Interviewer: The starting design is a nanobody with this sequence: QVQLVESGGGLVRTGGSLRLSCAASGSTFPIYTMKWYRQAPGLQREWIATIVLINIKMYASSVEGRFTGSRENEETVYLYLNNLEPEDTAVYYCEVIDHEEDRNYWGQGTQVTVSS

Its target, a fibronectin type III domain-containing protein from Methylobacterium, is represented by this sequence: MQLKPNMTVIEGQAKSVDPAPDGWGETVEFAVEQSGPADGYSDFLKASPGSTVTMFTAEPGTVQPGLSYTVTASVLGGPTGERVVLQDVKAKDR

Computed backbone of the complex, before any changes:
């Protein structure tokens, strides 16, 4: 199955950040407050408010537990299977 | 368009297990996202699980650790219900998302009844 371009904008809070199981990068448990498609993209996640999305990032320290962000994330395929990859992060503004 | 059929519900005792199925047929669009909901009598419909493709799974806190979703193929998703309690009694529904038309489709539901 070929994946079409997809990117979801998610507002919420990082609940936990742990080293990824393969030792490269970090896994973020992100609590969803609101989500929707990025402009021009499909929203594969359709994350419900109150759900938690597990995301991967290759860059340590991209988010910190307990803080709120607006992020973008994509479902990407690879040799080890698909996963949700954190693309961009903004601290939630006022 | 797509037709969704949930199945696998029934009467089980507290502590029992069931496997629910959601089968999508006649789909005119790729199915990436399938979700499970339930509705107990007198309550609002509650989201309980989302399966995106094969490996991406999200669960409501009320069922995490007890329920497991899995995707058999593009058109079929299972929901394994373990350690069932009377409060899990509900009609269980699946929802399929059409990402091209930004539409969702629902099945008719399958009844799960958990007795003491």
């Amino acid at each position: 199955m070929q994946l079409k371009p997809n990117m979801t904008v998610i507002e919420g809070q990082a609940k936990s950040v742990d080293p990824a199981p393969d030792g490269w990068g970090e896994t973020v448990e992100f609590a969803v407050e609101q989500s929707g498609p990025a402009d021009g993209y499909s929203d594969f996640l359709k994350a419900s408010p109150g759900s938690t999305v597990t995301m991967f990032t290759a860059e340590p320290g991209t988010v910190q537990p307990g803080l709120s962000y607006t992020v973008t994330a994509s479902v990407l395929g690879g040799p080890t299977g698909e996963r949700v990859v954190l693309q961009d992060v903004k601290a939630k503004d006022r | 368009q797509v037709q969704l059929v949930e199945s696998g519900g029934g009467l089980v005792r507290t502590g029992g297990s069931l496997r629910l199925s959601c089968a999508a047929s006649g789909s005119t669009f790729p199915i990436y996202t399938m979700k499970w909901y339930r509705q107990a009598p007198g309550l609002q419909r509650e989201w309980i699980a989302t399966i995106v493709l094969i490996n991406i799974k999200m669960y409501a806190s009320s069922v995490e650790g007890r329920f497991t979703g899995s995707r058999e193929n593009e058109e079929t998703v299972y929901l394994y219900l373990n350690n069932l309690e009377p409060e899990d009694t509900a009609v269980y529904y699946c929802e399929v998302i059409d990402h091209e038309e930004d539409r969702n489709y629902w099945g008719q539901g399958t009844q799960v009844t958990v007795s003491s």

How do they sit together?

Designer: All structures and binding effects here are computed predictions, not laboratory measurements. Numbering runs sequentially along each chain rather than following an antibody scheme.

The binder's CDR1 loop hydrogen-bonds through Thr33 and Lys35 to the backbone of target Phe44 and Lys46. In CDR2, Val52, Leu53 and Ile56 cover a largely hydrophobic patch, while Ile54 and Asn55 hydrogen-bond to target Glu82, in a strand. CDR3 adds salt bridges from Glu100 to target Lys4 and from Asp102 to target Lys46. This design is our reference until a variant beats it.

Interviewer: After the I56W change in CDR2, does binding go down?

Designer: Yes, predicted binding falls sharply. Ile56 nestles against target Val75, Glu82, Arg83 and Val84, whereas the tryptophan variant cannot be placed reliably. The indole is probably too bulky for that stretch of strands.

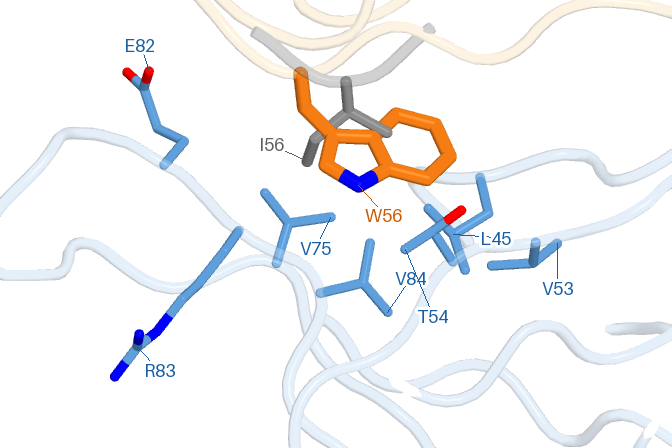
I56W near target Val75, Glu82, Arg83 and Val84, with the old side chain gray, the new one orange and target residues blue. Only one of the repeated predictions is pictured each time, with dashes for its possible hydrogen bonds; the description keeps to bonds found in a majority of the models.

Interviewer: How does V52L, also in CDR2, alter the interaction?

Designer: The modelled interaction is greatly diminished. Val52 rests on target Phe44 and Leu45, and with leucine no convincing arrangement emerges. Both are hydrophobic, so leucine's extra reach or different branching is the likely problem.

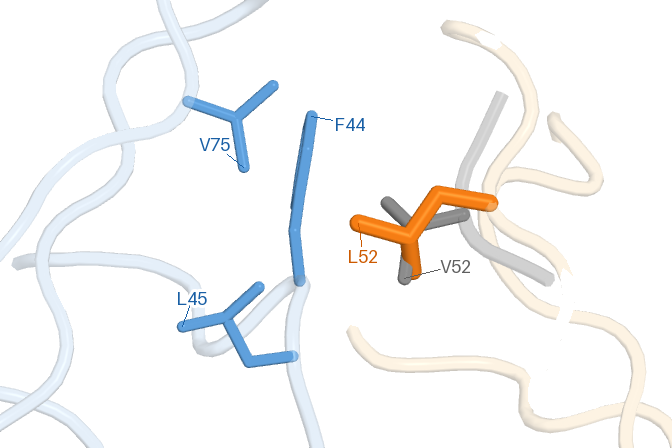
V52L overlaid on the reference pose, with target Phe44, Leu45 and Val75.

Interviewer: Does T33F in CDR1 disrupt association?

Designer: Yes, the prediction is severe disruption. Thr33 hydrogen-bonds to the backbone of target Phe44, and the variant finds no dependable binding position. Phenylalanine lacks the hydroxyl and may also crowd the target loop.

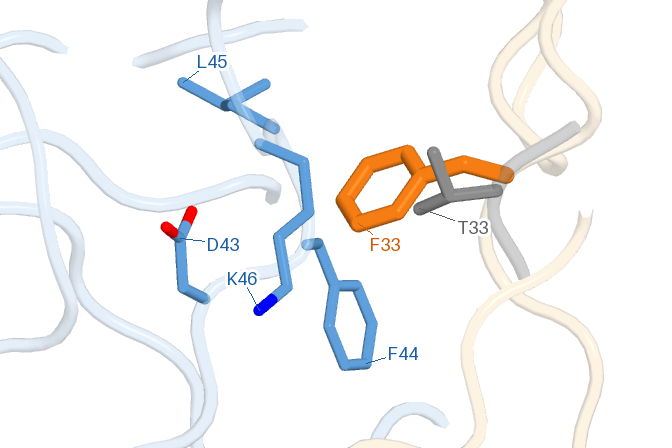
T33F overlaid on the reference pose, with target Asp43 through Lys46.

Interviewer: Suppose D102L were introduced into CDR3. What would happen?

Designer: Binding is expected to weaken greatly. Leucine cannot replace the salt bridge from Asp102 to target Lys46, and the whole placement becomes uncertain. That charge pair seems important in the starting design.

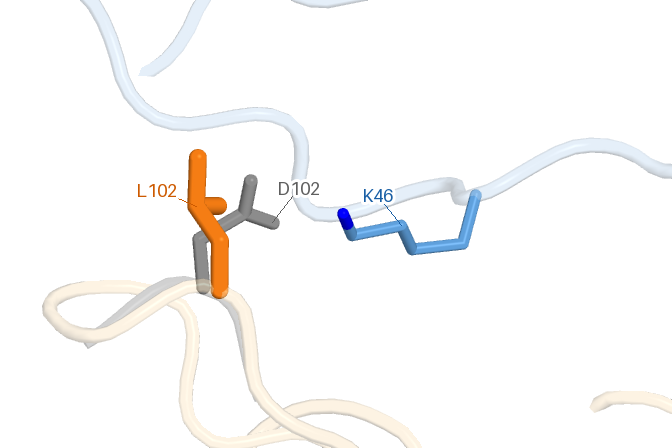
D102L overlaid on the reference pose, with target Lys46.

Interviewer: I54Y in CDR2: good idea or bad?

Designer: Good idea, predicted affinity rises. Tyrosine keeps isoleucine's backbone hydrogen bond to target Glu82, and elsewhere binder Lys35 now leans against target Lys46. The ring gains no contact of its own, so the cause is unclear. I54Y is carried forward in the new reference.

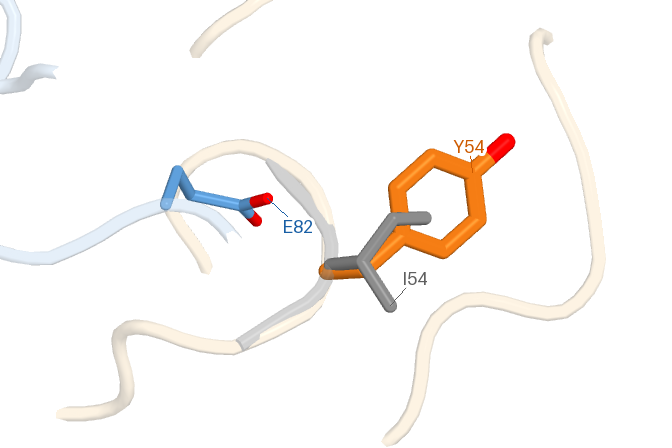
I54Y beside target Glu82.

Interviewer: Is the L53D version, changed one position earlier, a better binder than this reference?

Designer: No, it is predicted to be far poorer. Leu53 lies against target Leu3 and Glu82. Aspartate loses the Leu3 contact and puts a negative charge beside Glu82, while binder Tyr32 lets go of target Lys4. Lost hydrophobic packing and repulsion probably both contribute.

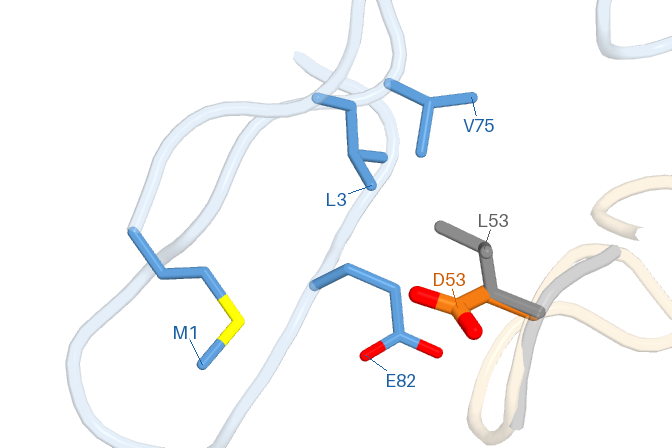
L53D with target Met1, Leu3, Val75 and Glu82.

Interviewer: Does binding go down after K35S in CDR1?

Designer: Yes, computed binding goes down. Lys35 both hydrogen-bonds to the backbone of target Lys46 and lies against that residue. Serine makes no consistent target contact, presumably because it is too short.

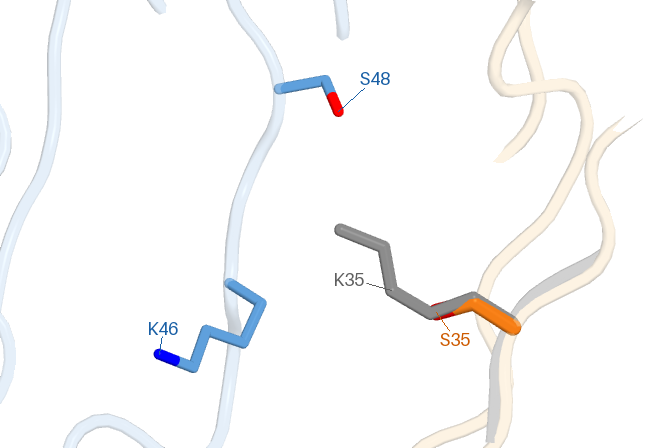
K35S with target Lys46 and Ser48.

Interviewer: What does V52D do to the interaction?

Designer: It drastically diminishes the predicted interaction. Valine's fit against target Phe44 and Leu45 gives way to a complex with no trustworthy geometry. Aspartate is similar in size, but burying its charge against those oily side chains is probably costly.

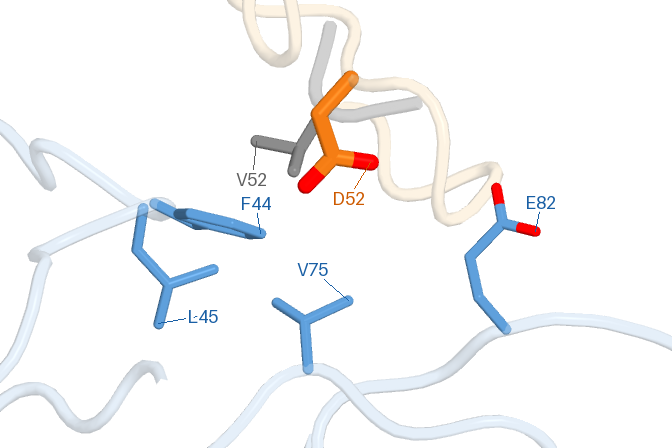
V52D overlaid on the reference pose, with target Phe44, Leu45, Val75 and Glu82.

Interviewer: Does M58L in CDR2 disrupt association?

Designer: No, modelled association is essentially unaffected. Methionine touches target Leu45, while leucine touches target Ala47 and Val53 instead. This looks like an even trade of hydrophobic contacts, and the reference keeps Met58.

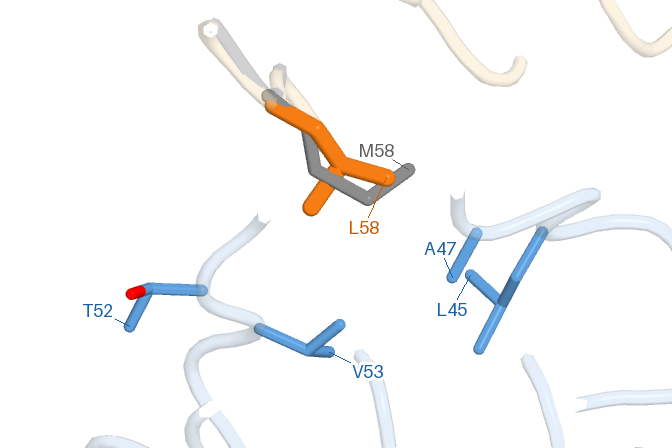
M58L with target Leu45, Ala47 and Val53.

Interviewer: Suppose the change were V52I. What then?

Designer: Binding would be expected to weaken. Isoleucine keeps valine's contact with target Leu45 but loses Phe44. Binder Lys35 and Met58 also stop packing against target Lys46 and Leu45, respectively, although binder His99 gains contact with Lys46 and Asp102 forms a salt bridge to it. Even one extra carbon appears to disturb the fit.

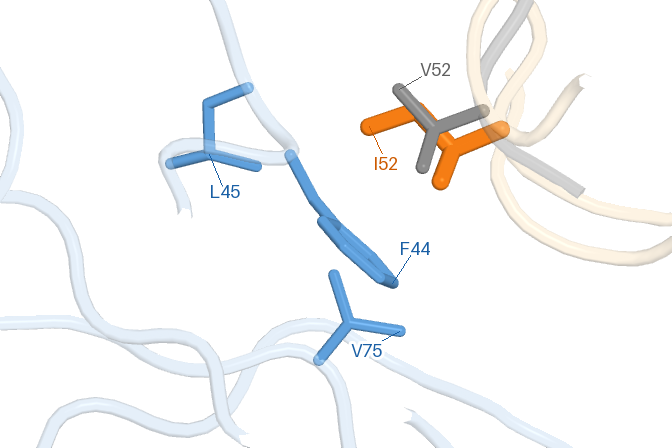
V52I with target Phe44, Leu45 and Val75.

Interviewer: Y32V in CDR1: good or bad for binding?

Designer: Good, computed affinity rises. Tyr32 touches target Met1, Leu3, Lys4 and Phe44, while valine touches only Phe44. A smaller side chain may sit more easily beside the target's N-terminus, though the contacts alone don't explain the gain. The reference now carries Y32V and I54Y.

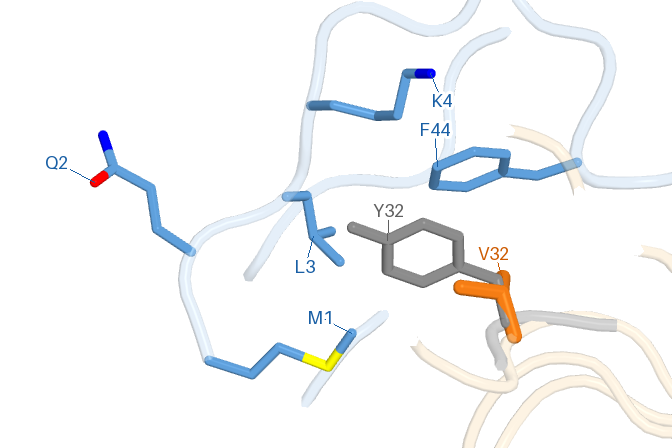
Y32V with target Met1, Leu3, Lys4 and Phe44.

Interviewer: Is the L53I version better than that reference?

Designer: No, it is a poorer binder in the prediction. Both isomers contact target Leu3 and Glu82, so no lost partner accounts for it. Branching nearer the backbone may simply fit less well.

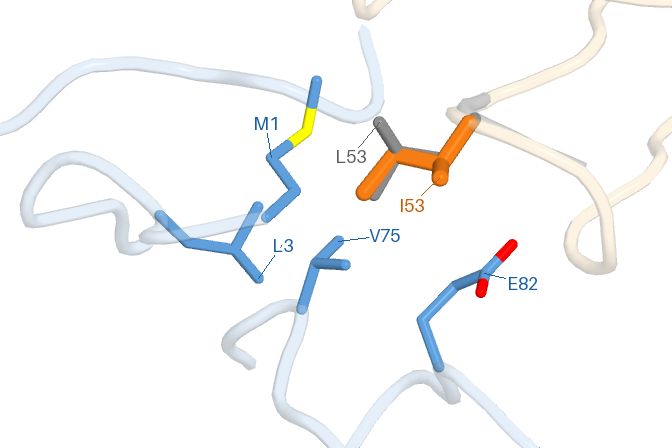
L53I with target Met1, Leu3, Val75 and Glu82.

Interviewer: With H99E in CDR3, does binding fall?

Designer: Yes, it is predicted to fall. His99 rests against target Phe44 and Lys46, and glutamate exchanges that packing for a salt bridge to Lys46. The ring's fit is apparently worth more here than the new charge pair.

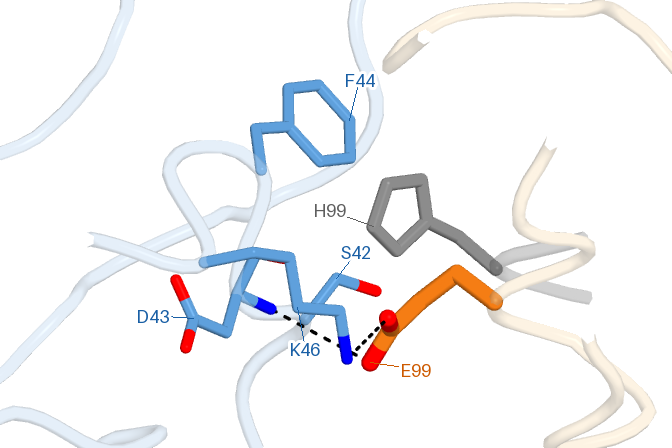
H99E with target Asp43, Phe44 and Lys46.

Interviewer: How does T33V alter the interaction?

Designer: The computed interaction is much diminished. Valine keeps threonine's contact with target Lys46 and touches Phe44, but loses the hydrogen bond to the Phe44 backbone. A new bond from binder His99 to the backbone of target Asp43 doesn't compensate. Since valine and threonine have nearly the same shape, this points to the hydroxyl, which T33F also removes.

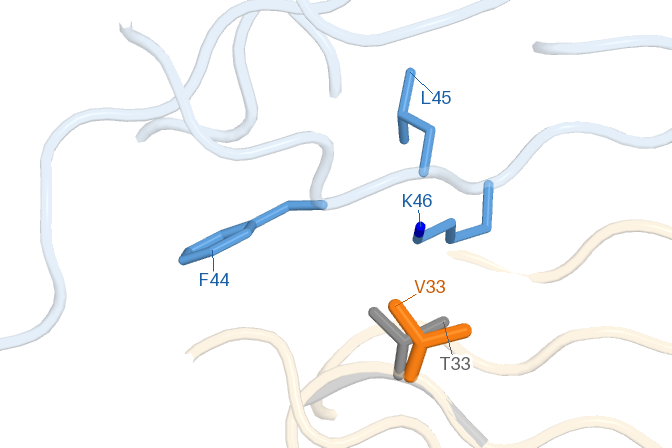
T33V with target Phe44, Leu45 and Lys46.

Interviewer: Is association disrupted by N55T in CDR2?

Designer: No, predicted association stays about level. Like asparagine, threonine hydrogen-bonds to target Glu82 through both backbone and side chain, which may explain the tolerance. It also bonds to that residue's backbone and touches target Gly81, without evident benefit. The reference keeps Asn55.

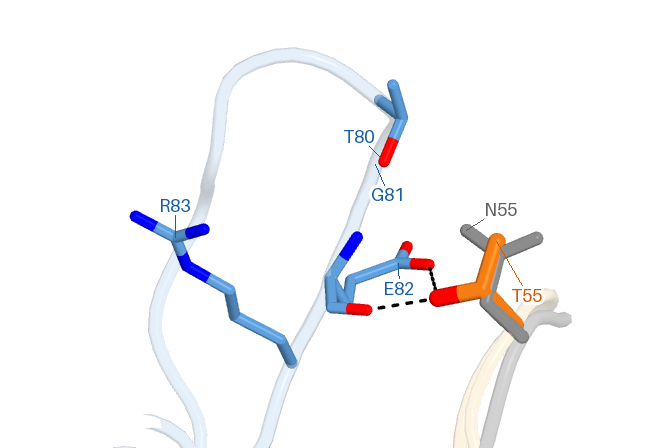
N55T with target Gly81, Glu82 and Arg83.

Interviewer: What would happen with N55G?

Designer: Modelled binding would weaken. Glycine only grazes target Glu82, losing asparagine's hydrogen bonds, and neighbouring binder Tyr54 loses its backbone bond to Glu82 too. A polar side chain, or a backbone less flexible than glycine's, may hold this loop against the strand.

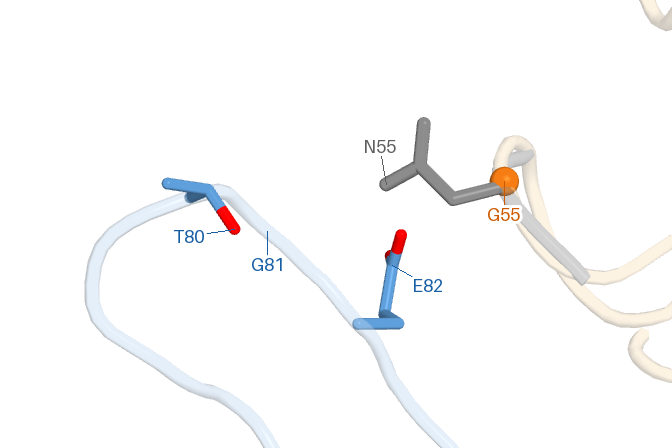
N55G with target Thr80, Gly81 and Glu82.

Interviewer: T50W in CDR2: good idea or bad?

Designer: Bad idea; predicted binding drops steeply. Thr50 only brushes target Leu45, yet with tryptophan the binder has no well-defined place on the target. Light contact need not mean spare room, and the large ring probably doesn't fit.

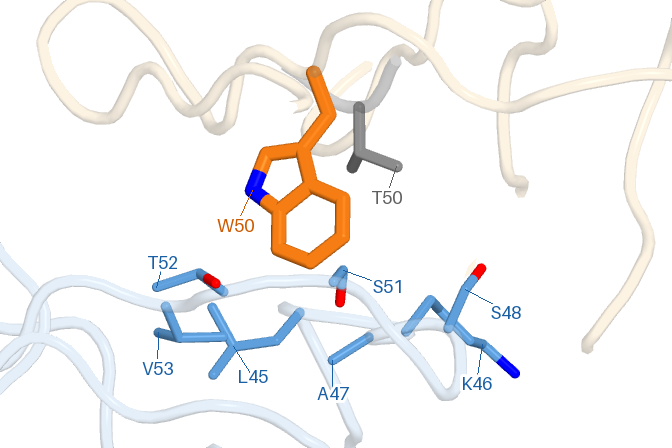
T50W with target Leu45, Lys46, Ala47 and Ser48.

Interviewer: Which design comes out best overall?

Designer: The one carrying I54Y and Y32V, which has a confidently modelled interface and is predicted to bind far better than the start. Its sequence is: QVQLVESGGGLVRTGGSLRLSCAASGSTFPIVTMKWYRQAPGLQREWIATIVLYNIKMYASSVEGRFTGSRENEETVYLYLNNLEPEDTAVYYCEVIDHEEDRNYWGQGTQVTVSS

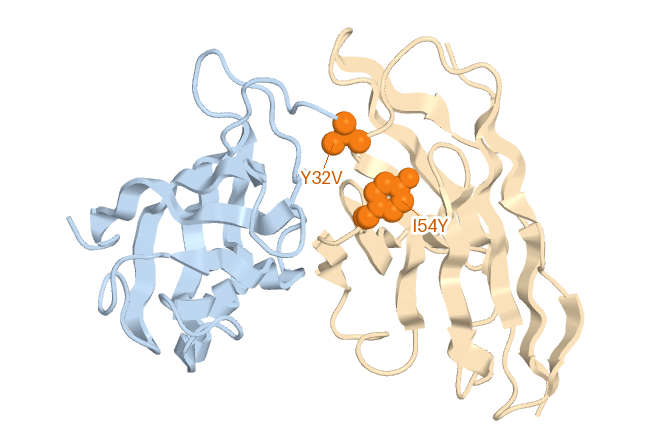
The whole final complex, with the target pale blue, the binder pale orange and the side chains from Y32V and I54Y as orange spheres.

Interviewer: So what does this target want from a binder?

Designer: Along the target loop from Phe44 to Lys46, the predictions favor hydrogen bonds to the backbone, supplied by the hydroxyl of binder Thr33 and the long reach of Lys35, with His99 packed alongside. They prefer valine to tyrosine at binder position 32. Binder Glu100 pairs with target Lys4, though no variant tests it. Binder Asp102 is strongly favored over leucine in the starting design, even though its salt bridge is absent from the final interface.

In CDR2, they favor closely fitted hydrophobic side chains: Val52 against target Phe44 and Leu45, Leu53 against target Leu3, and Ile56 against target Val75 and Val84. Beside target Glu82, they prefer tyrosine to isoleucine at binder position 54, and a small hydrogen-bonding residue, asparagine or threonine, at 55. Position 58 accepts methionine or leucine.

On the binder, the predictions argue against large aromatics at 33, 50 and 56, acids at 52, 53 and 99, and trimming away the polar contacts at 35 and 55. Even conservative changes at 33, 52 and 53 lower predicted binding, so those positions appear to need a close match in both shape and chemistry.